A lone tryptophan sits on a strand in the binding site of the target, a coil containing protein from unclassified Zobellviridae. The site also takes in neighbouring strands, an N-terminal helix and a loop rich in glycine, serine and threonine.

Target sequence: MSELSELKLRVDEVRNGADTDLPDNLLPVTSPVWIRYNGSTNTILDSHGVSSLIDIGTGLHDVTFTTDFATADYVVVPSGGTSLNRDVNATITNVGSMRLSAYITSTGAAVDITNNHAVIFGGQ

Starting minibinder, 76 residues: SFEEMLKKVLKSFEEAEEEEKPNLLLVLLAAFILSGRFDENAEKEIRKLKKEVPPKEVEKIHKKILKAAEEIAKKQ

The predicted pose of the binder on its target:
Amino acid sequence: MSELSELKLRVDEVRNGADTDLPDNLLPVTSPVWIRYNGSTNTILDSHGVSSLIDIGTGLHDVTFTTDFATADYVVVPSGGTSLNRDVNATITNVGSMRLSAYITSTGAAVDITNNHAVIFGGQ
Amino acid sequence: SFEEMLKKVLKSFEEAEEEEKPNLLLVLLAAFILSGRFDENAEKEIRKLKKEVPPKEVEKIHKKILKAAEEIAKKQ
Repeated sequence: MSELSELKLRVDEVRNGADTDLPDNLLPVTSPVWIRYNGSTNTILDSHGVSSLIDIGTGLHDVTFTTDFATADYVVVPSGGTSLNRDVNATITNVGSMRLSAYITSTGAAVDITNNHAVIFGGQ
Repeated sequence: SFEEMLKKVLKSFEEAEEEEKPNLLLVLLAAFILSGRFDENAEKEIRKLKKEVPPKEVEKIHKKILKAAEEIAKKQ
């Protein structure tokens, strides 16, 4: 069994154990929401379903969605940089916005990262 | 659409610097697996892209996807 097939099996086991409906920002009438952005220049490099990127401070950016999610129970998979010593965390603010926090993993210090991504899953 | 998102991310992957490819692979794999759209064609495509990403980064990607799946399960 390939590593990818094993990953799929483990994800299915988690979902089956929770007896959950699949959260899906790809519901029949919606498109996936995601953003690629430069946190140093505060610019959107590419996106879908995102209306703005707002500079809050070093490493901190707010993202607003073109369409609100139906609930604030959406899930964000954020990512930043290419180093094991860089990461991005997401905090859900409300149905229409989230906050992205980029930091140096070894120290916890805020840092501007130049190439970041986030994919958001939820019903709109 | 999902297909439009795939085209954009695949184009970004092709144009990306090597150090940027792991994060783009995360976006693609998360989109396929967490949306319930992971099939044989998706697996073949991801396997090709995975060859361009260090195994250490692939493992990090897998962990992030499992964590997200756990969050989805808890919120239902």

All structures and binding outcomes here are predictions, with no experimental measurement behind them. Mutations are made in the binder, and each variant is built on and compared with the baseline, the best design so far.

## Variant 1: L6M and E19D

Following L6M and E19D, predicted affinity for the target increases relative to the starting design. Binder position 6, in helix 1, makes no steady target contact as either leucine or methionine. In helix 2, Glu19 rests against target Thr82, whereas the shorter Asp19 only grazes that loop. Nearby, binder Asn23 gains a hydrogen bond to the backbone of target Gly80. A better fit to the loop may explain the gain, though neither mutation can be credited alone. Both are carried forward.

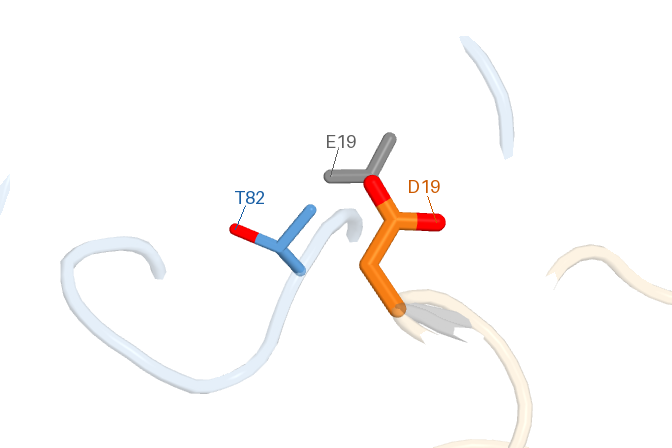
E19D beside target Thr82, with the old side chain gray, the new one orange and target residues blue. These views use one predicted model apiece and draw its polar contacts as dashes; only those that persist from model to model count as bonds in the text.

## Variant 2: E20R and E43I

Together, E20R and E43I push predicted binding sharply downward, and no reliable complex emerges. In the baseline, binder Glu20 only brushes target Asn115, and Glu43, in helix 3, has no stable partner, so these contacts hardly explain the loss. Charge reversal may matter, since Glu20 pairs with target Arg36 in the starting design. Neither mutation is kept.

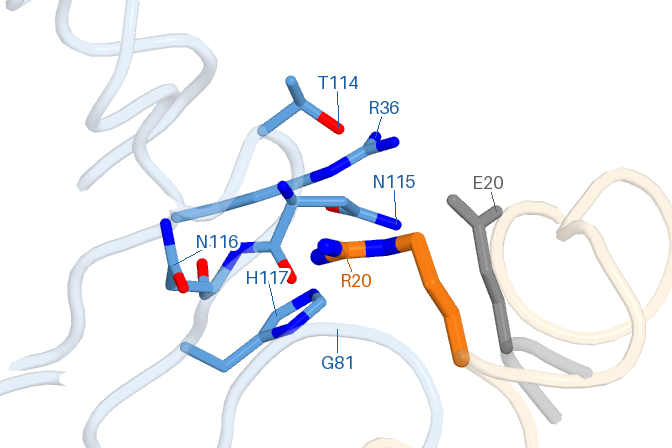
E20R with target residues including Arg36, Asn115 and His117.

## Variant 3: V27F and I72M

The V27F and I72M variant is predicted to engage the target more strongly than the baseline does. In binder helix 2, Val27 lies against target His117 and Val119, while Phe27 keeps Val119 and reaches Trp34. In helix 4, Met72 retains the isoleucine's contact with target Val75 and exchanges Leu26 for Phe121. Both new side chains reach aromatic residues on the strands, which plausibly improves hydrophobic packing. The pair joins the baseline.

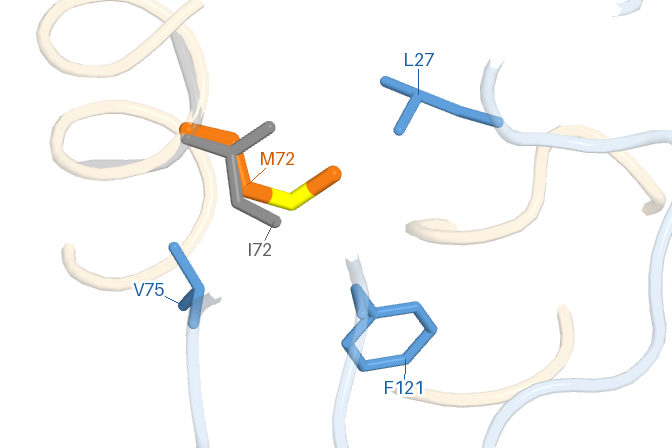
I72M among target Leu27, Val75 and Phe121.

## Variant 4: N23D, S35T and H62K

When introduced together, N23D, S35T and H62K severely impair predicted binding, leaving the binder's placement uncertain. In the baseline, Asn23 hydrogen-bonds to the backbone of target Gly80 and Gly81, Ser35 skims target Pro28 and Phe121, and His62 leans on target Glu3 and Leu7. With separate patches altered at once, the cause cannot be assigned. The baseline stands.

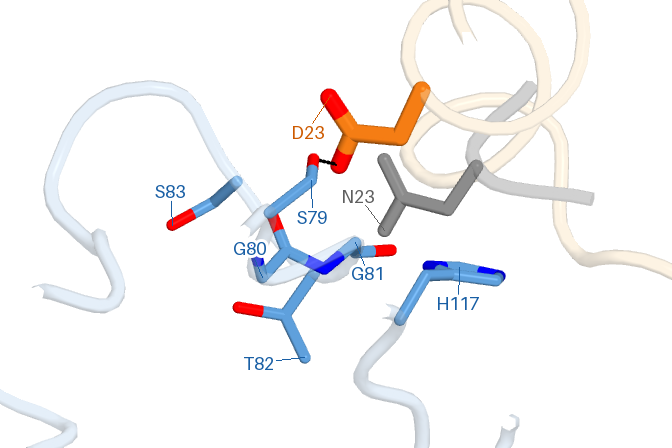
N23D beside the target's Ser79 to Ser83 loop and His117.

## Variant 5: R47E and H62K

After R47E and H62K, predicted affinity is essentially unchanged. In binder helix 3, Glu47 settles against target Leu4, which arginine only grazes. Lys62 keeps the histidine's contacts and adds a salt bridge to target Glu3. However, binder Glu59 now lies near that same acidic residue, and binder Glu43 leaves target Leu4, so gains and losses may cancel. Neither mutation is retained.

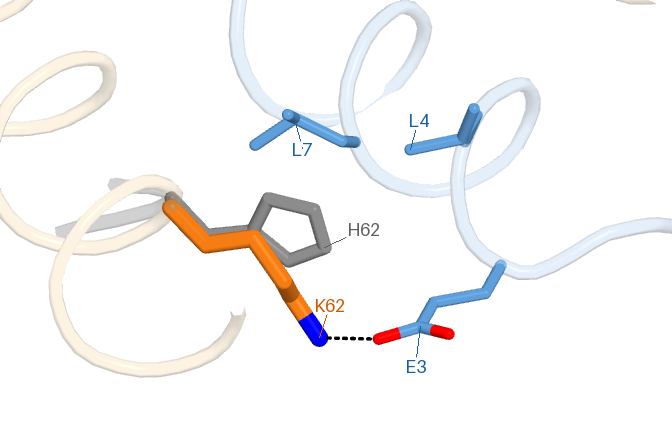
H62K with target Glu3, Leu4 and Leu7.

## Variant 6: E20T and E57A

Following E20T and E57A, computed affinity decreases steeply from the baseline. Binder Thr20 forms a hydrogen bond to target Asn115 in place of the glutamate's glancing contacts, while position 57, in helix 4, remains at the fringe of target Ser83. Binder Ala30 loses contact with target Val77. These modest changes do not account for so large a drop, although the removal of negative charge may contribute. The variant is set aside.

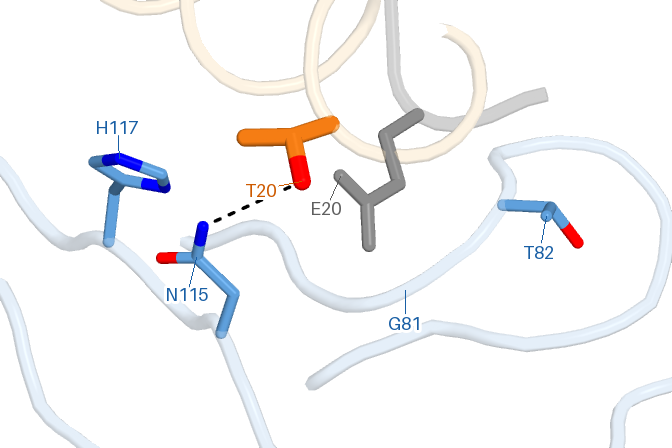
E20T with target Gly81, Thr82, Asn115 and His117.

## Variant 7: N23D, H62K and I65T

In combination, N23D, H62K and I65T drive predicted binding far downward. No dependable bound arrangement is found, and the baseline is kept. Binder Ile65, in helix 4, normally contacts target Leu7, and a smaller, polar threonine may cover that leucine poorly. Because the other mutations also occur in variant 4, the loss cannot be pinned on I65T from this comparison.

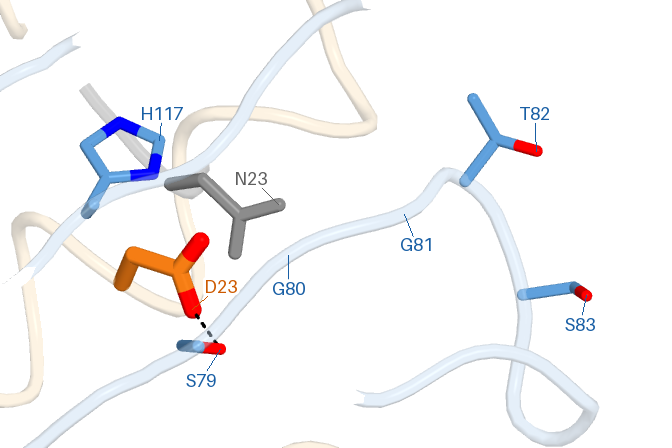
N23D with target residues including Ser79, Gly80 and Gly81.

## Variant 8: R37K, E57L and A69N

The variant carrying R37K, E57L and A69N is expected to engage the target much less strongly than the baseline does. It yields no trustworthy complex and is dropped. Arg37, in a binder loop, normally hydrogen-bonds to the backbone of target Pro28, Val29 and Thr30, a pattern lysine may struggle to reproduce. Leu57 removes a charge near target Ser83, and Asn69 puts a polar amide where alanine meets target Val11. Any of these could contribute.

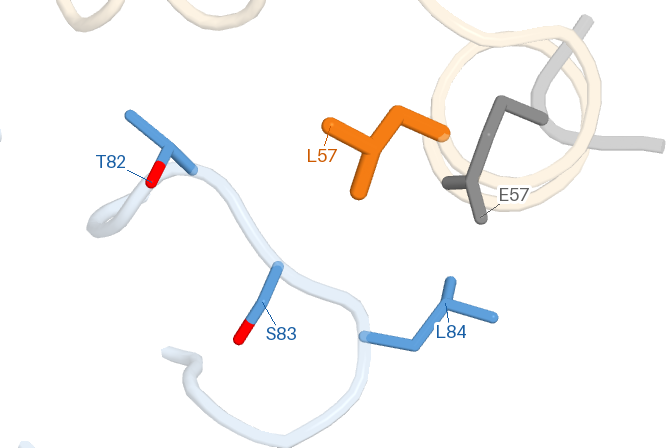
E57L near target Thr82, Ser83 and Leu84.

## Variant 9: A30N, F38L and Q76T

Introducing A30N, F38L and Q76T greatly impairs modelled binding, and the new contacts cannot be established. In the baseline, Ala30 sits against target Val77, Phe38 covers target Leu4 and Lys8, and the terminal Gln76 only skirts target Leu22 and Asp73. Polar bulk at position 30 and loss of the ring at 38 seem the likelier causes, but neither is isolated. None is carried forward.

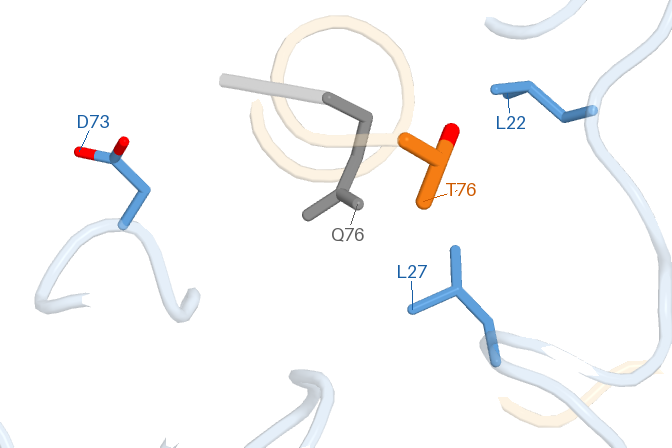
Q76T with target Leu22, Leu27 and Asp73.

## Variant 10: N23L and F38L

After N23L and F38L, predicted affinity is greatly reduced, with no convincing binding mode. A leucine side chain at binder position 23 cannot replace the asparagine's hydrogen bonds to target Gly80 and Gly81. F38L again removes the ring from target Leu4 and Lys8, and its recurrence suggests, without proving, that the ring matters. The baseline remains.

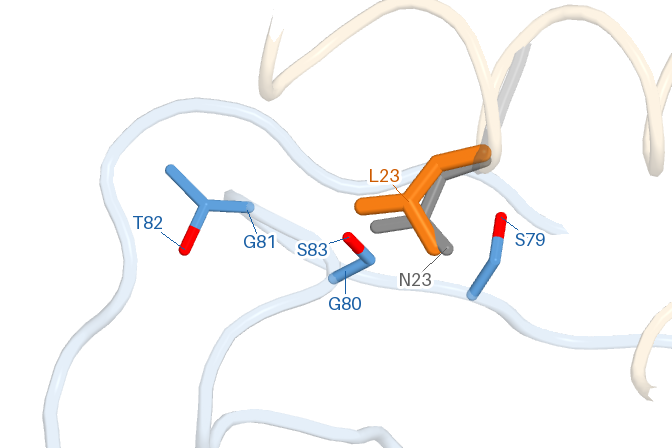
N23L beside the target loop from Ser79 to Ser83.

## Variant 11: L24F, F27Y and K75L

Following L24F, F27Y and K75L, predicted affinity falls far below the baseline. Binder Phe24 still meets target His117, and Tyr27 still meets target Trp34 and Val119, although its hydroxyl may suit that nonpolar surface poorly. Leu75 stays against target Asp73 but loses the lysine's hydrogen bond to the Tyr74 backbone. Binder Asn23 also trades its bond to target Gly80 for one to Ser79. The cost may be shared, and all three mutations are discarded.

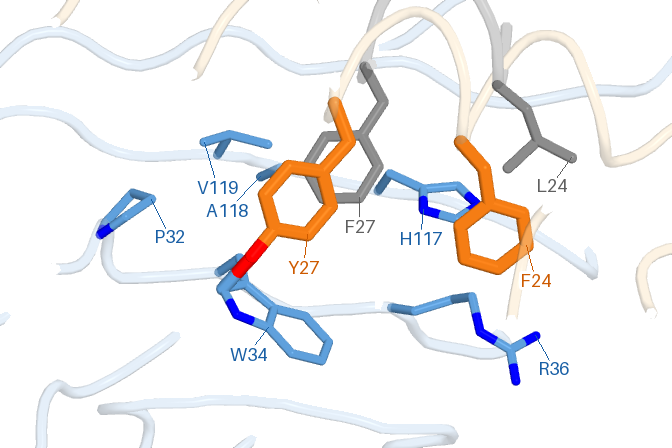
F27Y and L24F with target residues including Trp34, His117 and Val119.

## Variant 12: A31S and L66D

Together, A31S and L66D push predicted binding downward. Binder position 31 stays in marginal contact with target Phe121. In helix 4, Leu66 lies across target Leu7, Arg10 and Val11, whereas Asp66 pairs with target Arg15 and approaches the like-charged Asp12. The binder shifts, and its Leu29 and Ile33 both lose target Leu7. The new salt bridge apparently fails to repay the lost packing, and the pair is not kept.

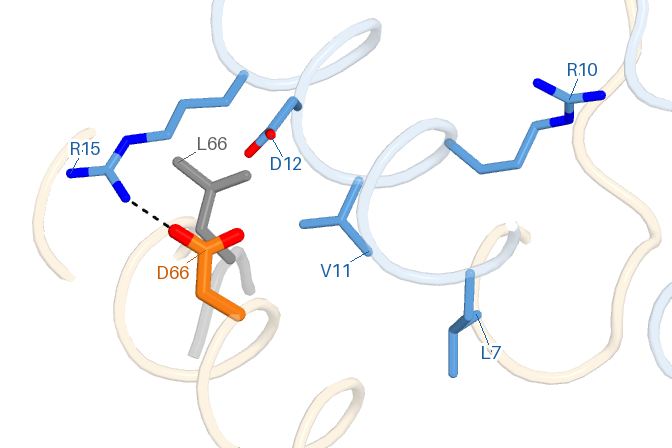
L66D with target Leu7, Arg10, Val11, Asp12 and Arg15.

## Variant 13: H62K and L66E

The H62K and L66E variant is predicted to engage the target about as strongly as the baseline does. Binder Glu66 gives up target Val11 but keeps Leu7 and forms a salt bridge with Arg10. Its extra methylene may preserve packing that aspartate cannot. Binder Lys62 pairs with target Glu3 but also lies near the positive Arg10, which may offset the benefit. The baseline is unchanged.

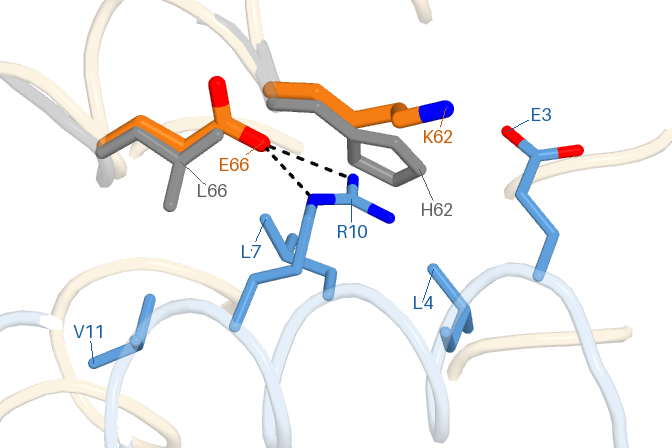
H62K and L66E with target Glu3, Leu4, Leu7, Arg10 and Val11.

## Variant 14: L34M and R37K

When introduced into the binder, L34M and R37K strongly impair predicted binding. Like the leucine it replaces, Met34 contacts target Phe121 and hydrogen-bonds through its backbone to target Arg15. Lys37, however, loses the arginine's bonds to the backbone of target Pro28, Val29 and Thr30. Taken with variant 8, this suggests a need for the broad guanidinium donor group, although R37K is never tested alone. Both mutations are left behind.

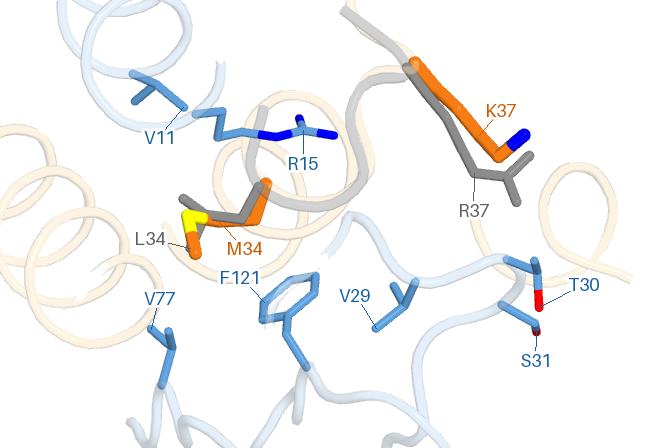
L34M and R37K with target residues including Arg15, Val29, Thr30 and Phe121.

## Variant 15: N23D, K60R and H62K

After N23D, K60R and H62K, predicted affinity is greatly improved. Binder Asp23 keeps the backbone bonds to target Gly80 and Gly81 and adds hydrogen bonds to Ser79 and Thr82. Such a loop of backbone amides and hydroxyls suits a carboxylate. In helix 4, where Lys60 has no steady partner, Arg60 hydrogen-bonds to target Thr82 and forms a salt bridge with Asp87. Lys62 retains only target Leu7. All three enter the baseline.

N23D and H62K also occur in variants 4 and 7, so either Arg60 supplies support they need, or S35T and I65T cause those losses, or both.

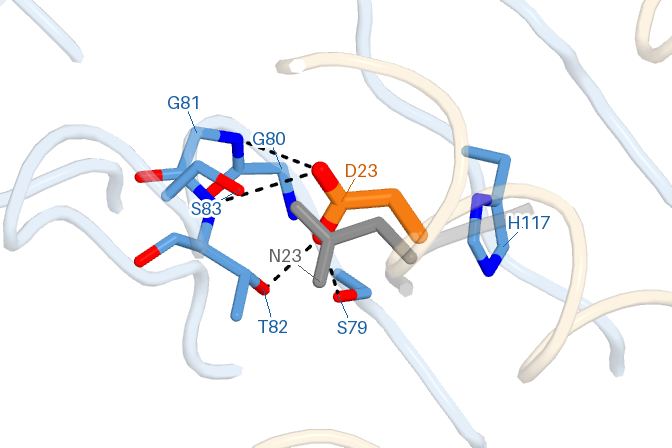
N23D with target residues including Ser79, Gly80, Gly81 and Thr82.

## Variant 16: I33E and I65T

Following I33E and I65T, computed affinity decreases sharply from the baseline, and the binder cannot be placed with confidence. Its Ile33, in helix 2, normally nestles against target Leu7 and Val11, which Ile65 touches lightly. Burying a charge on this hydrophobic face is probably costly, and Thr65 may add to the penalty. Neither is adopted.

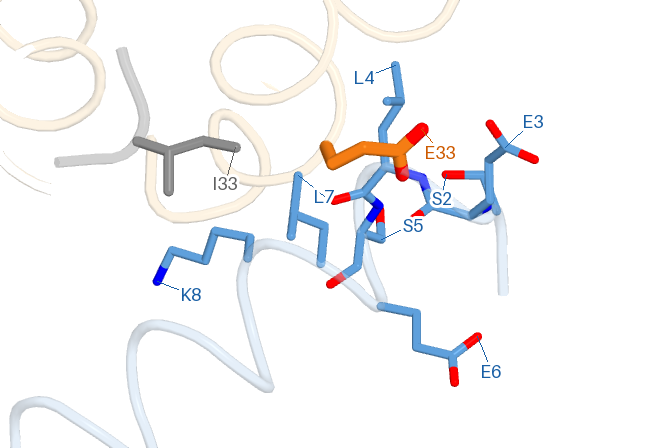
I33E beside target residues Ser2 to Lys8.

## Variant 17: E18P and A31S

In effect, E18P and A31S move predicted binding neither up nor down. Binder position 18 makes no lasting target contact with either side chain, and Ser31 merely brushes target Val119 as well as the Phe121 that alanine grazes. This tolerance points to L66D as the likelier source of the loss in variant 12. The baseline is retained.

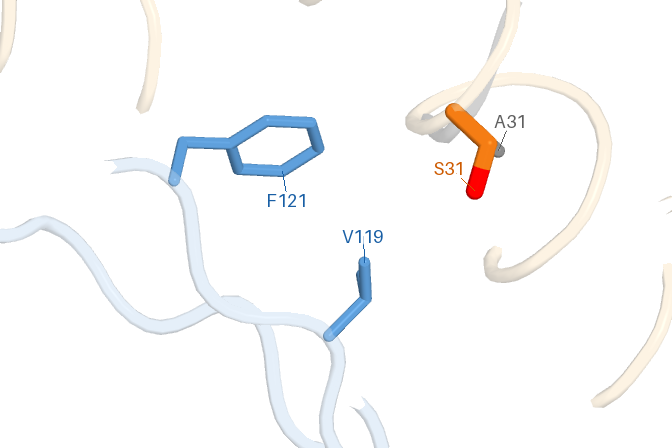
A31S with target Val119 and Phe121.

## What the target asks of a binder

The best design overall is variant 15, which carries L6M, E19D, N23D, V27F, K60R, H62K and I72M. Its interface is modelled with confidence, and it is predicted to bind far better than the starting design.

Final sequence: SFEEMMKKVLKSFEEAEEDEKPDLLLFLLAAFILSGRFDENAEKEIRKLKKEVPPKEVERIKKKILKAAEEMAKKQ

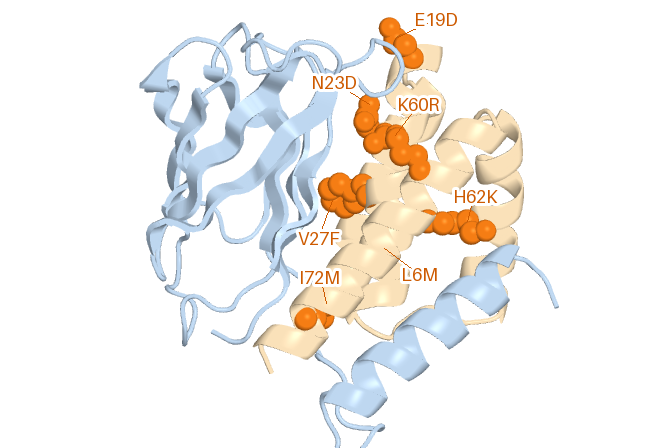
The final complex, with the target pale blue, the binder pale orange and side chains that differ from the start as orange spheres.

At the target's Ser79 to Thr82 loop, the predictions favor polar partners: aspartate at binder position 23, together with an arginine at 60 that also reaches target Asp87. Across the strands, they favor large nonpolar side chains, with binder Phe27 on target Trp34 and Val119 and binder Met72 on target Val75 and Phe121. Along the target helix, Leu4, Leu7 and Val11 are best covered by hydrophobic residues such as the binder's Leu29, Ile33, Phe38, Leu66 and Ala69. Binder position 62 accepts histidine or lysine, and 66 tolerates glutamate alongside Lys62.

The predictions also favor keeping binder Arg37 against the target backbone at Pro28 and, more tentatively, binder Glu20 and Lys75. They disfavor lysine at binder position 37, leucine at 23 or 38, aspartate at 66, and polar replacements at 30, 33, 65 or 69. Because every variant combines mutations, each of these preferences remains an inference.